# Side-chain swaps in a minibinder against a plant cystatin domain protein

The starting design is a 74-residue minibinder that lays two helices against a cystatin domain-containing protein from Brassicaceae. All structures and outcomes described here are computed, not measured in an assay.

Target sequence: MDFSKLTYCSSWKQLDLDDSTMVKEPETNREFIATLANLALTKHNAEYQTSLELGKILRANFYLAAGPVFHISFEVNDPSDDNQTIPYRAVVRYLPGDIEVASCFPRPTS

Starting binder sequence: NNKSLKKRLKKIIKKAKYIAWIYKFKLILEYESAKQSGKEGGEKEKKELKIMIRFIHEFMDFLSELEKLVDELN

On helix 1, binder Y18, W21, F25, I28 and L29 cover a mostly nonpolar surface that includes target M22, F62, P68, L95 and P96. Farther along, binder K35 forms salt bridges with target D16 and D19. Helix 2 follows a target loop, where binder H57 hydrogen-bonds to the backbone of T21 and binder E58 and D61 pair with K24.

Each variant is compared with the baseline, the best design so far, which changes only when a variant improves on it.

## F25→G

Swapping F25 on helix 1 for glycine leaves predicted binding about the same. The ring packed against target M22 and P68, whereas glycine only grazes target F62 and L64. Binder W21 gains contact with target F32 and a hydrogen bond to the backbone of target Y94, which may offset the loss.

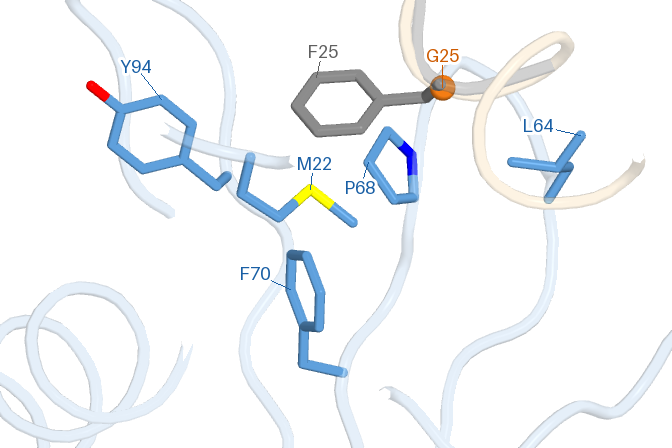
F25→G near target M22, L64 and P68, with the old side chain gray, the new one orange and target residues blue. Each close-up shows one of several predicted models, with close polar atoms joined by dashes; the discussion ignores those that don't recur across predictions.

## Y18→K

With lysine at position 18 of helix 1, the design is predicted to bind better. Tyrosine hydrogen-bonded to the backbone of target A66 and rested on P96, while lysine merely brushes target L95, P96 and D98. Binder W21 picks up target M22, F32 and the Y94 backbone. A flexible side chain may let the tryptophan settle, although similar gains brought no benefit with F25→G. This variant becomes the baseline.

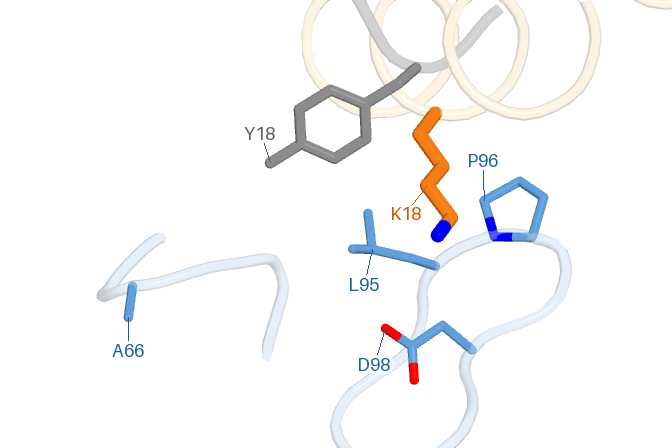
Y18→K beside target A66, L95, P96 and D98.

## F25→R/E32→D/K35→N

Together, these helix 1 swaps are predicted to diminish binding sharply. In the current baseline, F25 lies among target M22, F62, Y63, L64, P68 and F70, binder E32 touches target F62, and binder K35 pairs with target D16 and D19. The variant has no reliable modelled placement. Putting a charge in a nonpolar patch and removing salt bridges are both plausible costs, but they cannot be separated here.

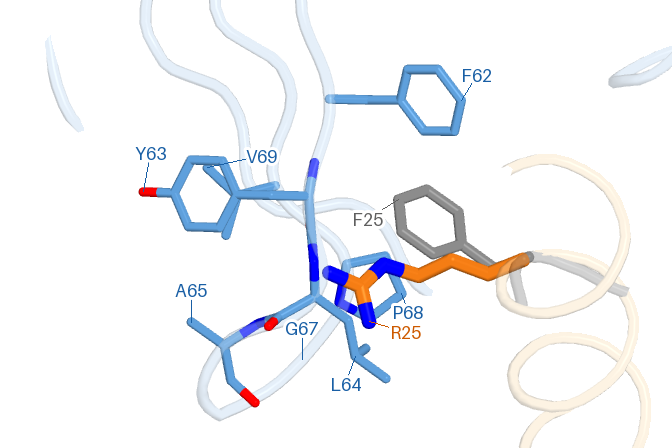
F25→R near target F62, L64 and P68, with the variant overlaid on the earlier design's pose.

## L29→M

Methionine at position 29 of helix 1 is predicted to bind far worse. Leucine packed against target K13 and F62. The longer, unbranched chain keeps F62 but trades K13 for target S11 and Y63, and binder I22 loses target L95. The helix may sit differently, though these modest changes hardly explain so large a drop.

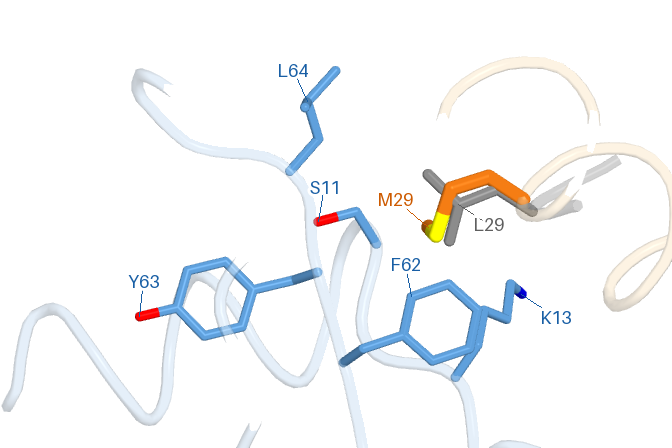
L29→M among target S11, K13, F62 and Y63.

## H57→Q

The helix 2 swap H57→Q is predicted to diminish binding. Histidine hydrogen-bonded to the backbone of target T21 and packed against V23 and K24. Glutamine bonds to the target V23 backbone instead and loses that packing, suggesting that a flat ring fits this loop better than a flexible amide.

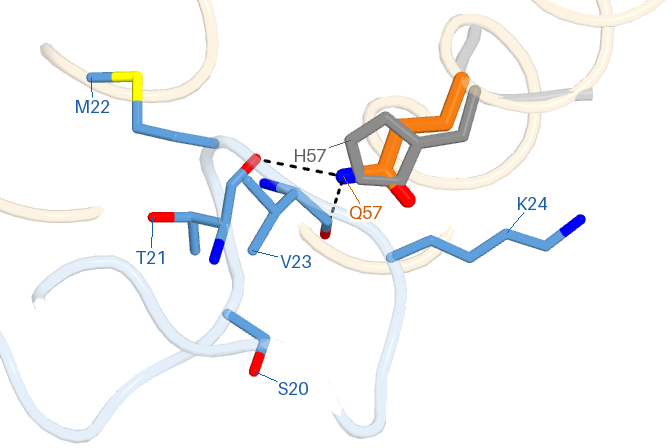
H57→Q along target T21, V23 and K24.

## F25→M

Predicted binding hardly moves when F25 becomes methionine. The new side chain retains target M22, F62, P68 and F70 while giving up Y63 and L64, and binder K18 gains a salt bridge with target D98. A flexible nonpolar chain seems an adequate substitute for the ring, but the baseline keeps phenylalanine.

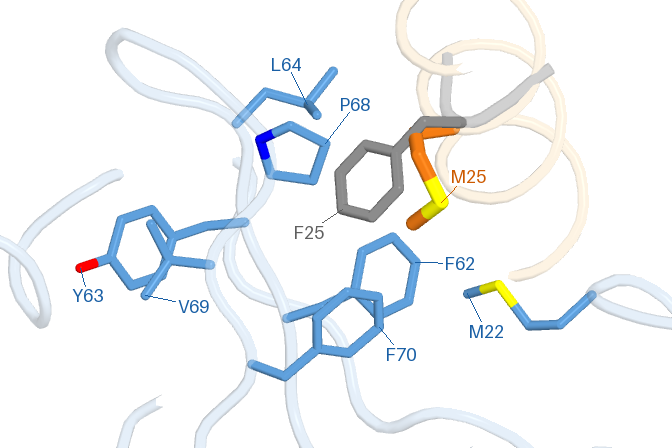
F25→M facing target M22, F62, P68 and F70.

## W21→L

Replacing W21 on helix 1 with leucine gives a design predicted to bind much worse. Tryptophan touched target M22, F32, Y94, L95 and P96 and hydrogen-bonded to the Y94 backbone. Leucine reaches only Y94 and P96, and its side chain cannot donate a hydrogen bond. Binder F25 also loses target F62 and Y63, so the large ring probably helps seat its neighbors.

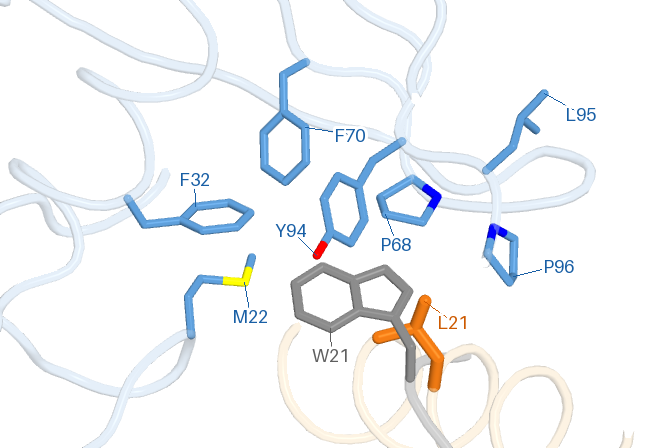
W21→L near target M22, F32, Y94, L95 and P96.

## E32→L

A large loss of binding is predicted for E32→L on helix 1. Glutamate touched target F62 and lay near the like charge of target D19. Leucine removes that apparent repulsion and packs against target K13, L15 and F62, while binder F25 loses target Y63. The contacts do not explain the loss well, but this charged loop may prefer a polar neighbor.

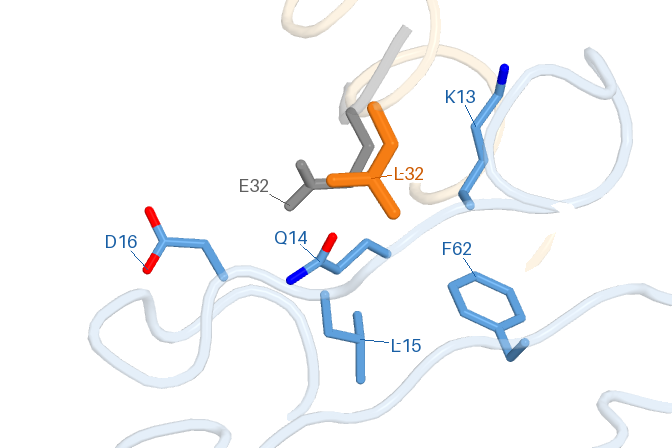
E32→L beside target K13, L15, D16 and F62.

## L29→F

The variant with phenylalanine at position 29 is predicted to bind worse. The ring keeps leucine's contacts with target K13 and F62 and adds L64. However, binder W21 loses target M22, F32 and its hydrogen bond to Y94. Extra bulk here may shift the helix enough to unseat the tryptophan two turns away.

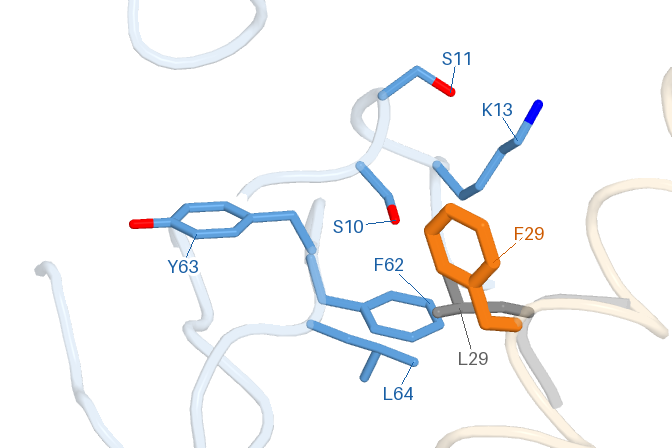
L29→F near target K13, F62 and L64.

## I28→S/L29→M/R54→Q

This combination is predicted to boost binding. On helix 1, serine keeps only target F62 of isoleucine's partners, giving up T21 and M22, while M29 holds target K13 and F62 and adds Y63. On helix 2, glutamine gives up arginine's salt bridge with target E25 and finds no lasting partner. Elsewhere, binder W21 gains target F70, binder K24 gains target M22, and binder E32 no longer sits close to target D19.

Because L29→M alone was strongly unfavorable, its effect appears to depend on the other swaps. A smaller neighbor at 28 might make room for it, but no single swap can take the credit. All three enter the baseline.

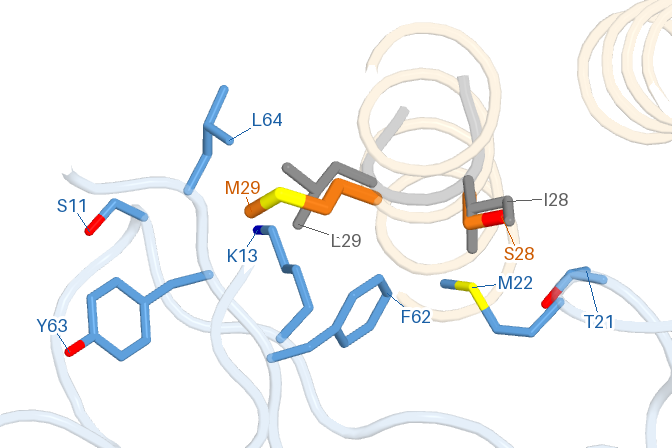
I28→S and L29→M near target K13, T21, M22, F62 and Y63.

## K18→Y

Restoring tyrosine at position 18 is predicted to diminish binding greatly. Both side chains pack against target L95, so the contacts offer no explanation. Still, lysine has now outperformed tyrosine in two backgrounds, perhaps because its flexibility or its charge suits a site near target D98.

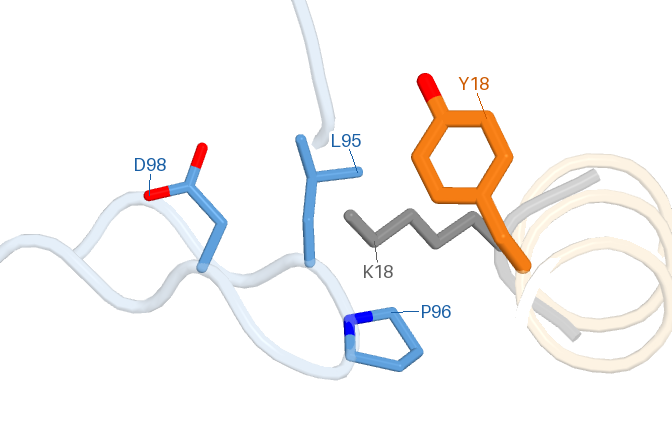
K18→Y beside target L95, P96 and D98.

## S37→E

S37→E on helix 1 makes no appreciable difference to predicted binding. Neither side chain holds a steady contact with the target, which probably explains why the added charge is tolerated. The baseline keeps serine.

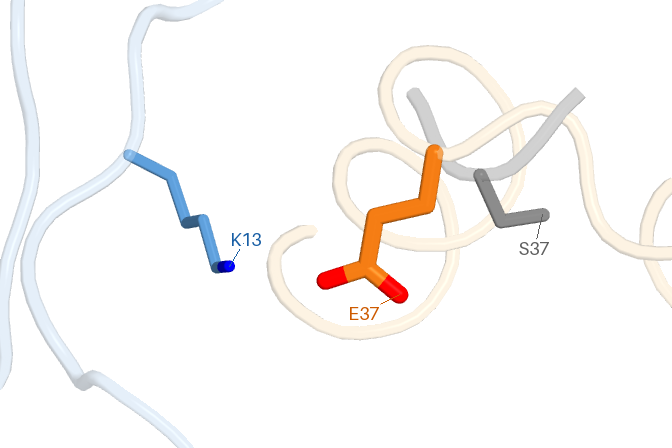
S37→E with target K13 nearby.

## F25→M

On the present baseline, methionine at position 25 is again predicted to bind about as well as phenylalanine. It preserves the contacts with target M22, F62, L64, P68 and F70 and loses only Y63. Binder I22 gains target L64 as binder K26 lets it go. Aromaticity appears dispensable here, though the swap is not carried forward.

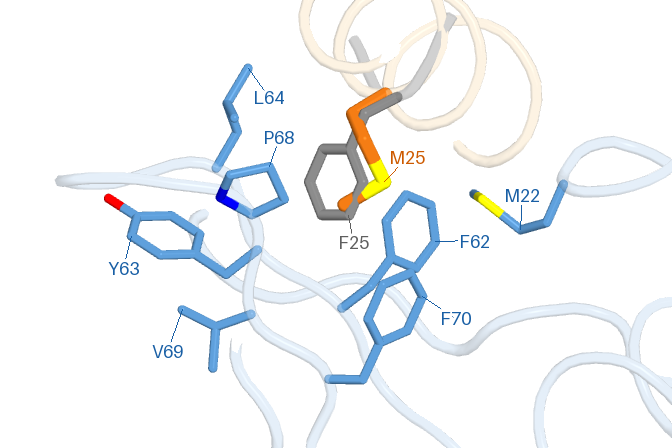
F25→M among target M22, F62, L64, P68 and F70.

## W21→L/H57→Q/E58→S

With these three swaps, the design is predicted to bind far worse. They remove the tryptophan's broad packing and bond to target Y94, the histidine's hold on target T21, V23 and K24, and the salt bridge from binder E58 to target K24. No dependable pose emerges. The first two swaps were each unfavorable on an earlier baseline, and the share due to E58→S is unknown.

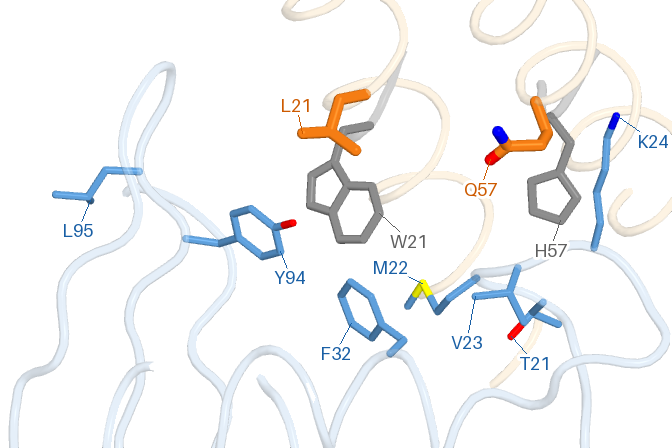
W21→L and H57→Q with target T21, K24, F32, Y94 and L95.

## I22→M/S37→E/H57→Q

Predicted binding falls steeply for this trio. Binder I22, on helix 1, packed against target P68 and L95, S37 had no steady partner, and H57 held the target loop at T21. The variant's position on the target is too uncertain to assign new contacts. S37→E was neutral alone, which casts suspicion on the other two without separating them.

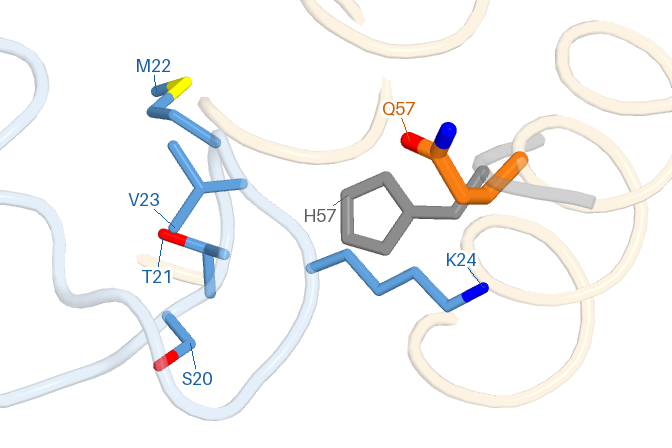
H57→Q near target T21, M22, V23 and K24.

## H57→Q

By itself on this baseline, H57→Q is predicted to bind much worse. The hydrogen bond to target T21 and the packing against V23 disappear, leaving glutamine in only glancing contact with target M22 and K24. This swap could therefore account for much of the loss in both preceding variants, although their other swaps may also matter.

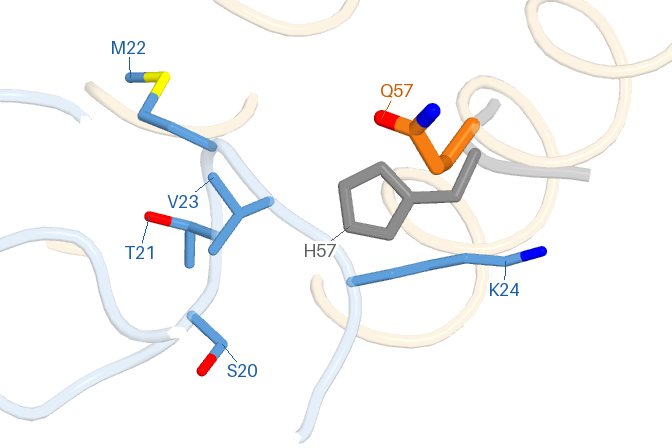
H57→Q beside target T21, M22, V23 and K24.

## M52→V

Valine in place of M52 on helix 2 leaves predicted binding essentially unchanged. Neither residue makes a lasting target contact, so the smaller, branched chain probably has little to disturb at the interface. Methionine stays in the baseline.

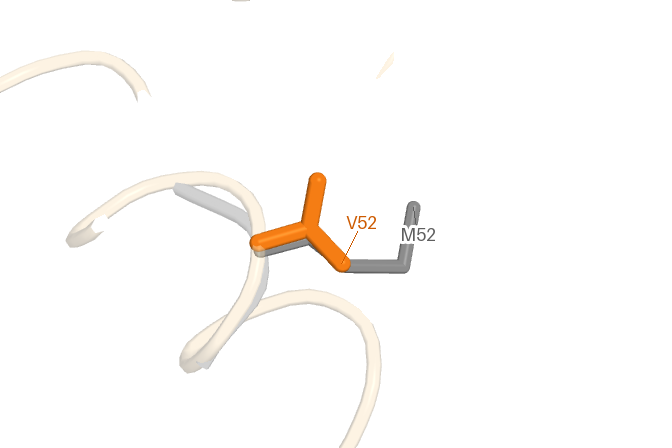
M52→V, with no target residue close enough to be drawn.

## F25→W

Enlarging F25 to tryptophan is predicted to diminish binding severely. Phenylalanine fitted among target M22, F62, Y63, L64, P68 and F70, whereas the variant yields no trustworthy pose. Since glycine and methionine were tolerated, the likeliest reading is that the site has no room for a double ring.

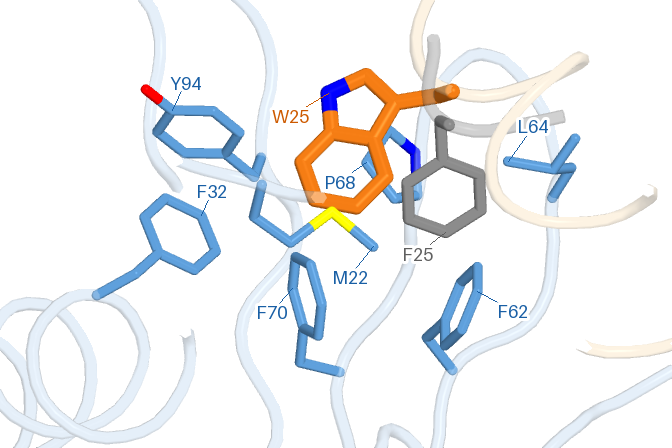
F25→W near target M22, F62, L64, P68 and F70.

## The final design

The best design carries Y18→K/I28→S/L29→M/R54→Q. It is predicted to bind better than the starting design, and its interface is modelled with confidence.

Final binder sequence: NNKSLKKRLKKIIKKAKKIAWIYKFKLSMEYESAKQSGKEGGEKEKKELKIMIQFIHEFMDFLSELEKLVDELN

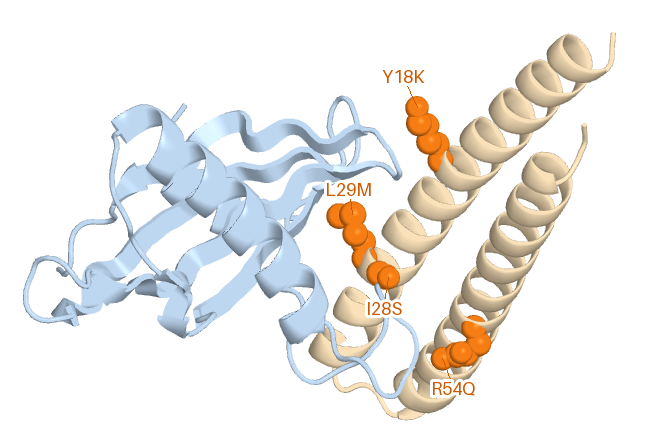
The final complex, with the target pale blue, the binder pale orange and side chains that differ from the start as orange spheres.

## What this target wants from a binder

The predictions favor a large aromatic anchor on helix 1 and a precise polar contact on helix 2. Binder W21 supplies the first, packing from target M22 and F32 across to L95 and P96 while hydrogen-bonding to the Y94 backbone. Binder H57 supplies the second, bonding to the target T21 backbone and resting on V23 and K24. Leucine at 21 and glutamine at 57 are poor substitutes.

Binder position 25, facing target F62, P68 and F70, accepts phenylalanine or methionine, and even glycine in the starting design, but not tryptophan. Lysine is favored over tyrosine at binder position 18. At 29, leucine outperforms both phenylalanine and methionine as single swaps, and methionine is favored only in company with S28 and Q54.

Around this core, the modelled interface keeps complementary charges: binder K35 meets target D16 and D19, binder K50 meets target D19, and binder E58 and D61 meet target K24. None of these pairs was tested alone. The predictions also favor glutamate over leucine at binder position 32, while the swaps at 37 and 52 matter little. Added bulk or hydrophobicity is not a dependable gain on this surface, and any swap that loosens W21 or H57 calls for caution.